User: What is the target, and where is its site?

Expert: It is a DUF3906 domain-containing protein from Bacillales, possibly just one domain of it. The site is a largely helical stretch with a short loop, plus one strand residue. All structures and binding effects here are computed, not measured.

User: The binder is a nanobody, numbered sequentially along its chain.

Target: MQRFLFEYEIISSGISREHSIVAKDEADAKNVAVERIADMEFTDVEDIKLGRLVKAIELKDTYYECEGCT

Starting binder: QVQLVESGGGLVQAGGSLRLSCAASGLTYTPSKMGWFRQAPGKEREFVAAIELGGGTEYADSVKGRFTISRDNSKNTQYLQMNSLKPEDTAVYYCAARSYDDSSRYGYRSYWGQGTQVTVSS

In silico complex, binder last:
């Protein structure tokens, strides 16, 4: 399991932020990122533009750590 | 038609307390998540607090220990108890909710209230 830190933009406000997703690989992280960010931001998936992957960190023995941690 | 209505805002002196309420109507399903955001003039909107259907809570660092979020699922209503208020808490407070929606691609949509003004004087 790894932690993938993505940039994203909230389209309605133009604000850019970062959020991490815990997943087995980058493809899985991308598949769930927009919905999880929309949930966190209390907005709709259409209002989230996923940006670049900033970094990925391998998680040893710690697959339950919080998403959204940097 | 889904509608979120905030109440309980107003003017209070520093060190005082306010209790905000937000009632949701028109929802088919109990919200999976409810929360509060705030926006001061000239600033970006910021997260304040959230509460999940199961009772899990999250707070912004700036309000931990002073604010408490709660919800009453039988009324689709959430509350924000704000204690030890500071002038920097002055903002428009917006309630929000996420709920399952049969027409949504991912099953969930978000709804927002119109906001209630909180002003903390020194």
């Amino acid at each position: 399991m790894q932690r993938f830190l993505f940039e994203y933009e909230i389209i309605s406000s133009g604000i850019s932020r970062e959020h991490s997703i815990v997943a087995k690989d980058e493809a899985d992280a991308k598949n769930v990122a927009v919905e999880r960010i929309a949930d966190m931001e209390f907005t709709d998936v259409e209002d989230i533009k996923l940006g670049r992957l900033v970094k990925a960190i391998e998680l040893k023995d710690t697959y339950y750590e919080c998403e959204g941690c940097t | 038609q889904v509608q979120l209505v905030e109440s309980g805002g107003g003017l209070v002196q520093a060190g005082g307390s306010l209790r905000l309420s937000c009632a949701a109507s028109g929802l088919t399903y109990t919200p999976s998540k409810m929360g509060w955001f705030r926006q001061a003039p000239g600033k970006e909107r910021e997260f304040v607090a959230a509460i999940e259907l199961g009772g899990g809570t999250e707070y912004a660092d700036s309000v931990k220990g002073r604010f408490t979020i709660s919800r009453d699922n039988s009324k689709n209503t959430q509350y924000l108890q704000m204690n030890s208020l500071k002038p920097e808490d002055t903002a428009v407070y917006y309630c929000a909710a996420r709920s399952y929606d049969d027409s949504s691609r991912y099953g969930y949509r978000s709804y927002w209230g119109q906001g209630t003004q909180v002003t903390v004087s020194s």

Take A50P/A96Y, in CDR2 and CDR3. Neither alanine has known contacts, since the starting binder has no reliable pose. Is this beneficial, detrimental or neutral?

Expert: Detrimental, by prediction. The mutant also lacks a reliable pose, so contacts cannot explain it. The starting binder remains the parent.

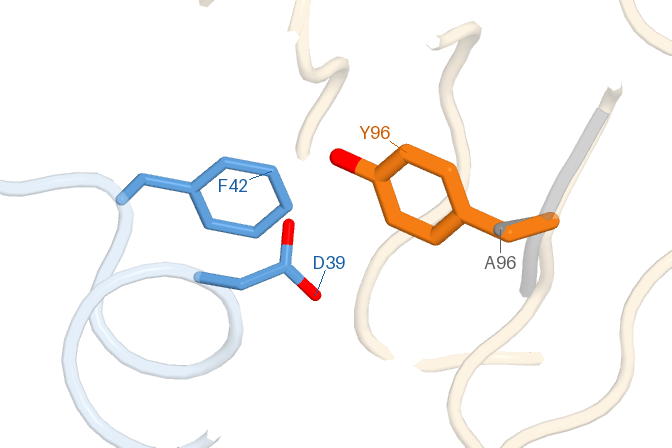
Overlay of A96Y near target Asp39 and Phe42, with old side chains gray, new ones orange and target residues blue. Only one of the repeated predictions is pictured each time, with dashes for its possible hydrogen bonds; a bond that most other predictions lack is treated as absent in the text.

User: What happens to binding with S99A/Y106R/S110Y, at three CDR3 positions with no established contacts?

Expert: It likely goes up, and this becomes the parent. A pose emerges in which Arg106 forms a salt bridge with target Glu35 and rests against Val45. Tyr110 hydrogen-bonds to target Asp39 and lies against Phe42 and Thr43, while Ala99 makes no lasting contact. A positive charge and a polar aromatic ring plausibly suit this acidic patch with its exposed phenylalanine.

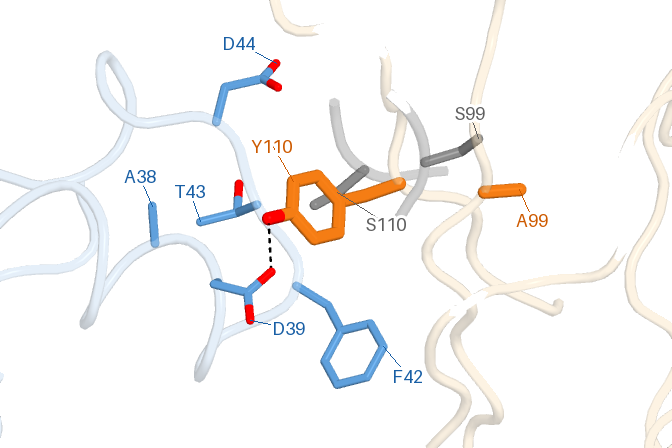
S110Y and S99A beside target Asp39, Phe42 and Thr43.

User: Suppose G35A/R98K/Y110G were present. Gly35 in CDR1 grazes target Phe42, Arg98 pairs with Asp39, and Tyr110 spans Asp39, Phe42 and Thr43. Would the binder be poorer?

Expert: Yes, much poorer in the prediction, with no dependable pose. Glycine offers neither ring nor hydroxyl at 110, which may matter most.

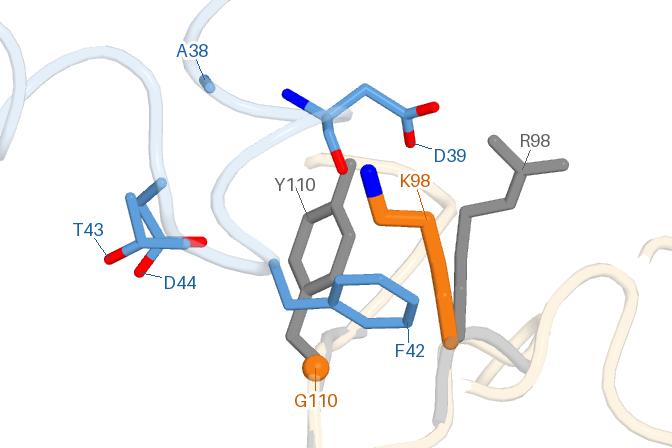
Overlay of Y110G and R98K near target Asp39, Phe42 and Thr43.

User: Should I prioritize A96R/R98G/Y110S? Ala96 sits against target Phe42, and Arg98 and Tyr110 both hold Asp39.

Expert: No, predicted binding falls and the pose is uncertain. Asp39 loses two partners, and a long charged side chain probably fits poorly beside Phe42.

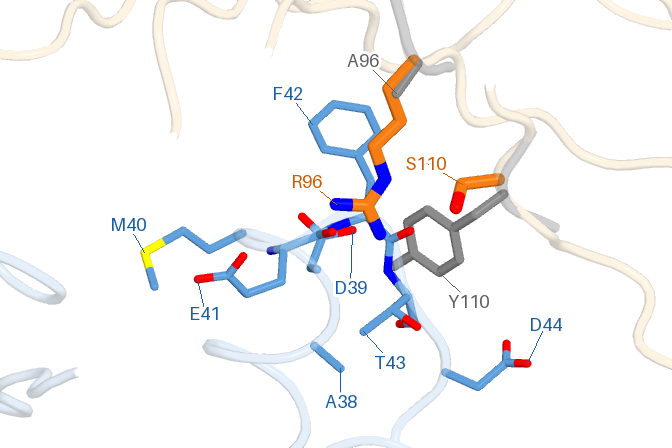
Overlay of Y110S and A96R near target Asp39, Phe42 and Thr43.

User: Explain what E52Y/R106Y/Y110S does. Glu52 in CDR2 has no stable contact, Arg106 pairs with target Glu35, and Tyr110 covers Phe42.

Expert: It is predicted to impair binding severely, leaving no clear pose. Positions 106 and 110 revert to their starting residues, presumably giving up the salt bridge and the ring's contacts.

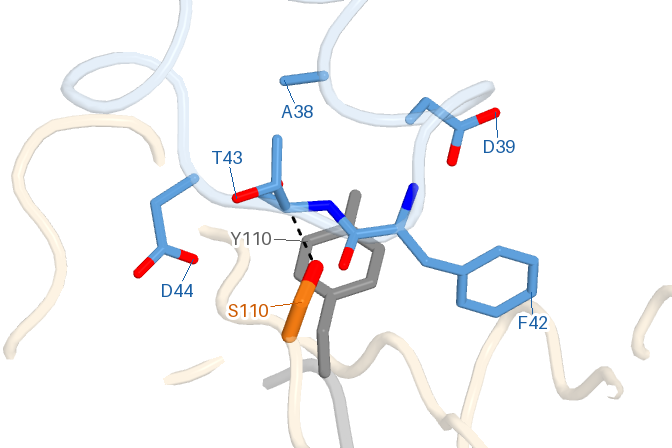
Y110S beside target Asp39, Phe42 and Thr43.

User: Evaluate K33R/R106Y/Y110S: better, worse or equivalent? The same reversions come with a change at CDR1's Lys33, which pairs with target Asp39 and touches Phe42.

Expert: A worse binder, as modelled, again without a settled pose. Position 33 stays positive, so the reversions are the likelier cause.

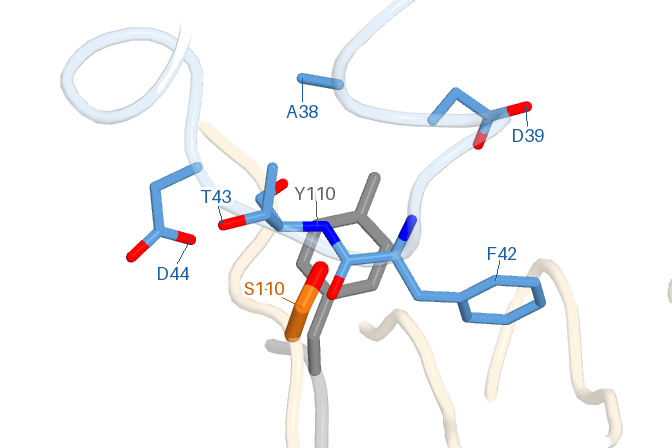
Y110S with target Ala38, Asp39, Phe42, Thr43 and Asp44.

User: How would you label G35K/A97L/R106Y? Gly35 and Ala97 brush target Phe42, and Arg106 contacts Glu35 and Val45.

Expert: Detrimental, by prediction. No reliable pose forms even with Tyr110 kept. The salt bridge from 106 is removed, and two larger side chains may crowd the space around Phe42.

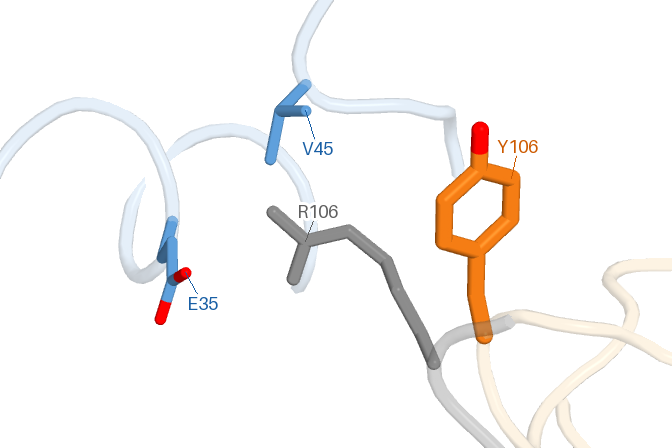
Overlay of R106Y near target Glu35 and Val45.

User: What happens with R105S/R106Y/Y110S? Arg105 has no persistent contact, whereas Arg106 and Tyr110 reach target Glu35 and Asp39 respectively.

Expert: Binding likely goes down, and the pose is unresolved. This double reversion has now fared poorly with three different companions, suggesting that Arg106, Tyr110 or both support the interface.

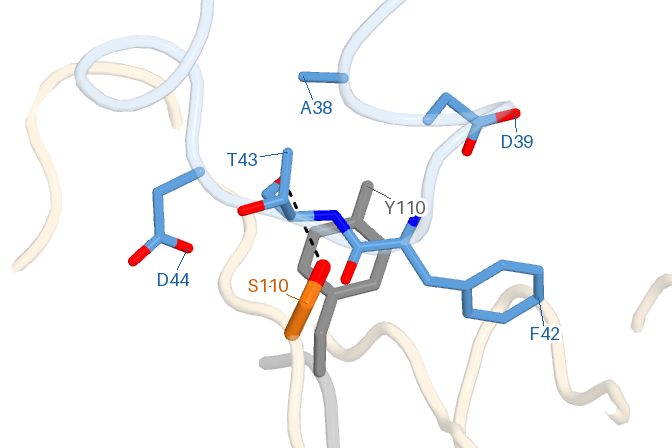
Y110S next to target Asp39, Phe42 and Thr43.

User: Suppose A97Y/R98H were present, replacing a light touch on target Phe42 and a salt bridge to Asp39. Would binding be poorer?

Expert: Yes, far poorer is the prediction, with no trustworthy pose despite Arg106 and Tyr110. Histidine is shorter than arginine and mostly uncharged, and tyrosine may be too bulky at 97.

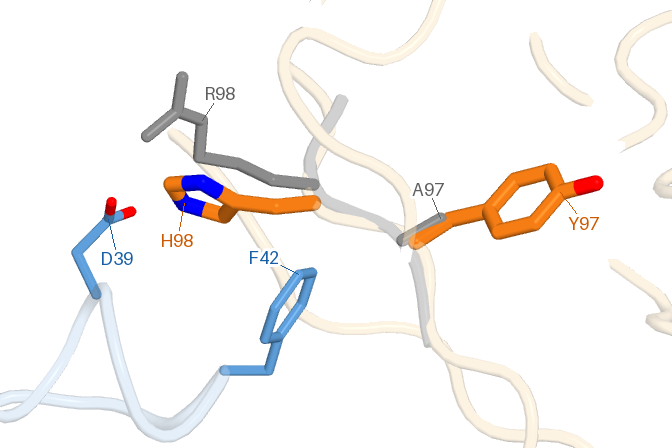
Overlay of R98H and A97Y near target Asp39 and Phe42.

User: Is R98K/R106I worth prioritizing? These arginines pair with target Asp39 and Glu35 respectively.

Expert: No, expected binding falls and the pose becomes doubtful. Isoleucine cannot form a salt bridge, and lysine keeps the charge but may not reproduce arginine's hydrogen bonds.

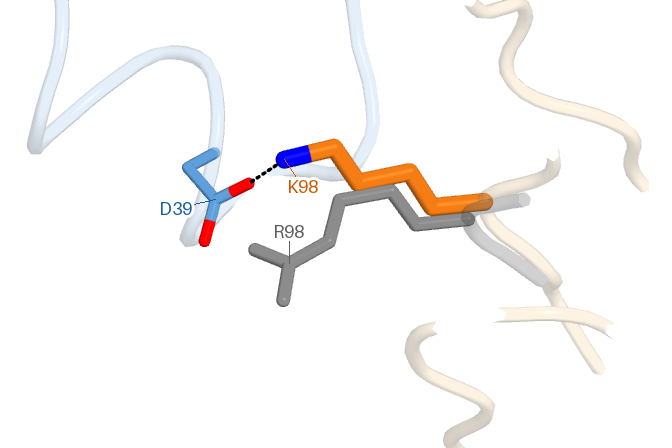
R98K beside target Asp39.

User: Explain the effect of M34W/G54D. Met34 in CDR1 skims target Phe42, and Gly54 in CDR2 has no regular contact.

Expert: It greatly enhances predicted binding, and this is the new parent. The contacts do not explain why. Trp34 still only skims Phe42, Asp54 has no regular partner, and binder Glu52 now lies near the like-charged target Asp39. An effect on the binder's loop shapes is possible.

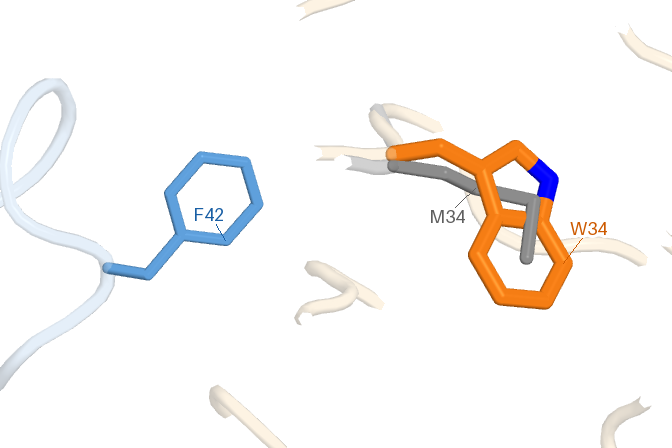
M34W beside target Phe42.

User: Is W34L/R98Y/Y110I better, worse or equivalent? Trp34 grazes target Phe42, Arg98 pairs with Asp39, and Tyr110 contacts both.

Expert: Much worse, as computed, with no firm pose. Tyr98 has no charge and Ile110 no hydroxyl, so Asp39 probably loses two polar interactions.

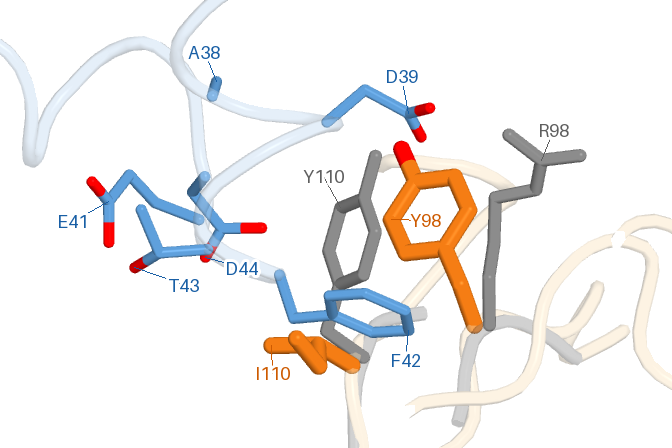
Overlay of Y110I and R98Y near target Asp39, Phe42 and Thr43.

User: Choose a label for G35R/R106F/Y108S. Gly35 lies at the edge of target Phe42, Arg106 pairs with Glu35, and Tyr108 has no consistent contact.

Expert: Strongly detrimental, by prediction, and no pose stands out. Phenylalanine cannot complement target Glu35, and arginine at binder position 35 may be too long and polar for Phe42.

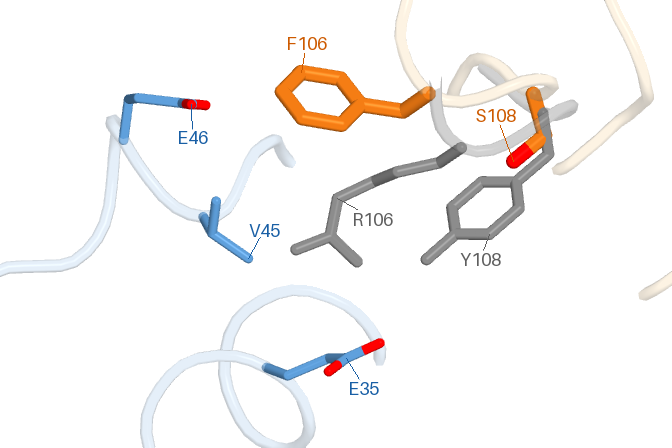
Overlay of R106F and Y108S near target Glu35, Val45 and Glu46.

User: What happens with A96G/R105L/Y110F? Ala96 rests on target Phe42, Arg105 now brushes Glu46, and Tyr110 hydrogen-bonds to Asp39.

Expert: Binding likely drops sharply, with no reliable pose. The ring at 110 survives, but its hydroxyl goes, along with a methyl group beside Phe42 and a positive charge. Any of these losses could be responsible.

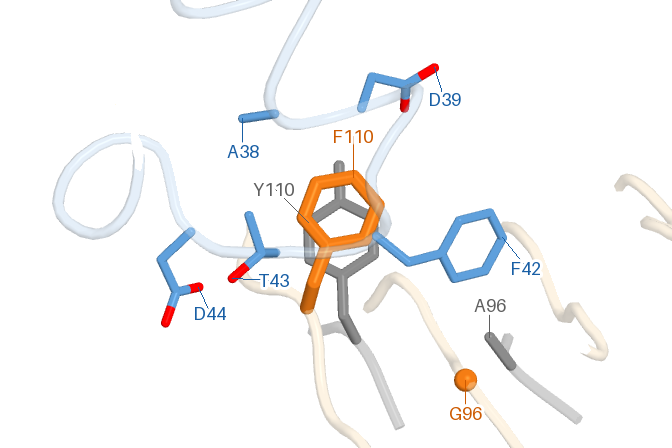
Y110F and A96G beside target Asp39, Phe42 and Thr43.

User: Would R106F/Y108L/Y110P make a poorer binder? Arg106 holds target Glu35, Tyr108 has no fixed partner, and Tyr110 spans Asp39, Phe42 and Thr43.

Expert: Yes, a far poorer one in the prediction, although a pose persists. Pro110 sits against target Phe42, Thr43 and Asp44, while Phe106 and Leu108 make no lasting contact. Binder Arg98 gains contact with Phe42 and a hydrogen bond to Thr43's backbone. That apparently cannot replace the lost Glu35 salt bridge and Asp39 hydrogen bond.

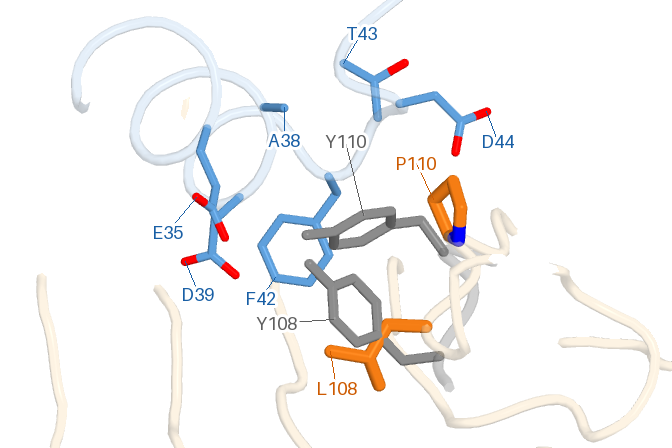
Y110P and Y108L near target Glu35, Asp39, Phe42, Thr43 and Asp44.

User: Should I prioritize G35V/D101S? Gly35 just reaches target Phe42, and Asp101 in CDR3 has no stable contact.

Expert: No, predicted binding falls steeply and the pose is indeterminate. The contacts offer little explanation, and either change could be the cause.

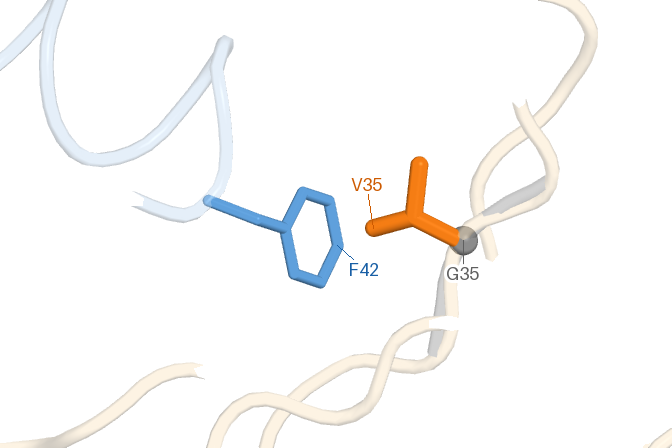
Overlay of G35V near target Phe42.

User: Explain what T30S/G35V/Y108F does. Gly35 is that same light contact, while Thr30 in CDR1 and Tyr108 have no steady partners.

Expert: It enhances predicted binding and becomes the parent. The pose shifts, with Val35 now against target Phe42, Phe108 grazing Asp39 and Asp44, and Ser30 making no steady contact. Binder Arg106 gains a salt bridge to target Asp39, Arg109 settles against target Asp44, and the binder's framework Glu44 pairs with target Arg17. Binder Lys33 lets go of Asp39 and Phe42, and Phe37 leaves target Glu41.

Valine plausibly adds a compact hydrophobic contact, but it was also in the previous mutant, so its value seems to depend on the accompanying changes.

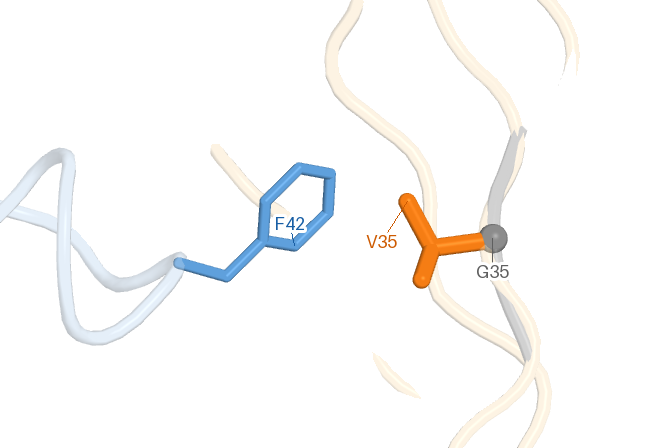
Overlay of G35V beside target Phe42.

User: Evaluate F108E/R109K/Y110S. Phe108 brushes target Asp39 and Asp44, and Arg109 forms salt bridges with Asp44 and Glu46. Tyr110 keeps its contacts and also makes a backbone hydrogen bond to Asp44.

Expert: A much worse binder, by prediction, with no dependable pose. Glutamate is probably repelled by the two aspartates, lysine may bridge two carboxylates less well than arginine, and serine cannot cover Phe42.

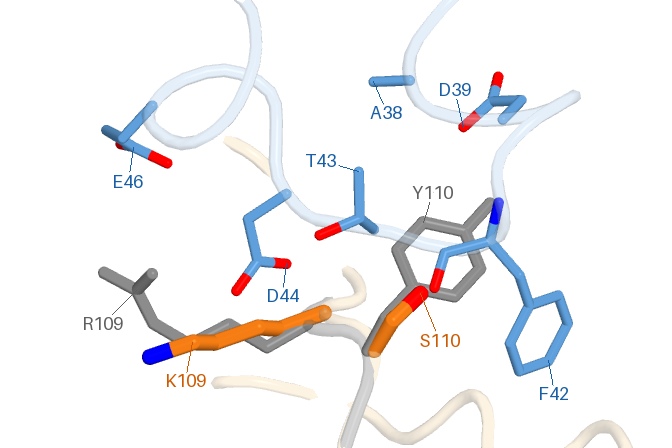
Overlay of Y110S and R109K near target Asp39, Phe42, Asp44 and Glu46.

User: Which design is best overall?

Expert: The one carrying T30S/M34W/G35V/G54D/S99A/Y106R/Y108F/S110Y. It is predicted to bind far better than the start, with moderate confidence in its interface.

Final binder: QVQLVESGGGLVQAGGSLRLSCAASGLTYSPSKWVWFRQAPGKEREFVAAIELDGGTEYADSVKGRFTISRDNSKNTQYLQMNSLKPEDTAVYYCAARAYDDSSRRGFRYYWGQGTQVTVSS

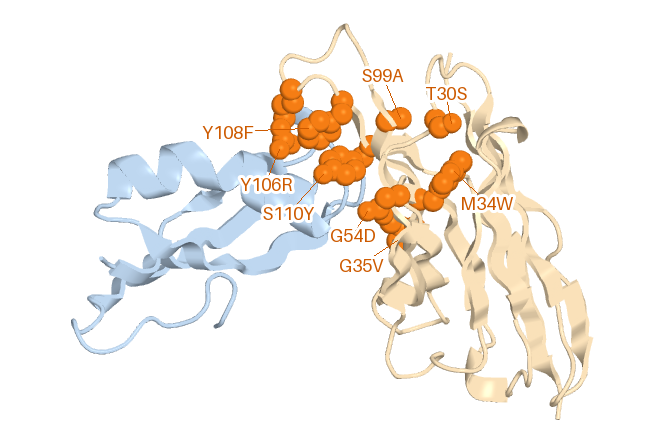
The whole final complex, with the target pale blue, the binder pale orange and side chains that differ from the start as orange spheres.

User: What does this target want from a binder?

Expert: The predictions favor a hydrophobic pocket for target Phe42, flanked by positive charge. Binder Val35, Ala96, Tyr110 and the framework's Phe37 and Trp112 surround that ring, and Trp112 also hydrogen-bonds to Phe42's backbone. Tyrosine suits 110, where it combines packing with a hydrogen bond to target Asp39.

The acidic residues favor arginines: Arg106 pairs with target Asp39 and lies against Glu35 and Val45, while Arg109 pairs with target Asp44 and Glu46. Binder Glu44 complements target Arg17. Trp34 and Asp54 are worth keeping together, though their benefit is unexplained.

The predictions disfavor replacing Arg106, Tyr110 or Arg98, which paired with Asp39 in the earlier pose. They also disfavor long charged residues at 35, bulk at 96 or 97, and an acid at 108. Every mutant combines several changes, so these preferences for individual positions remain inferences.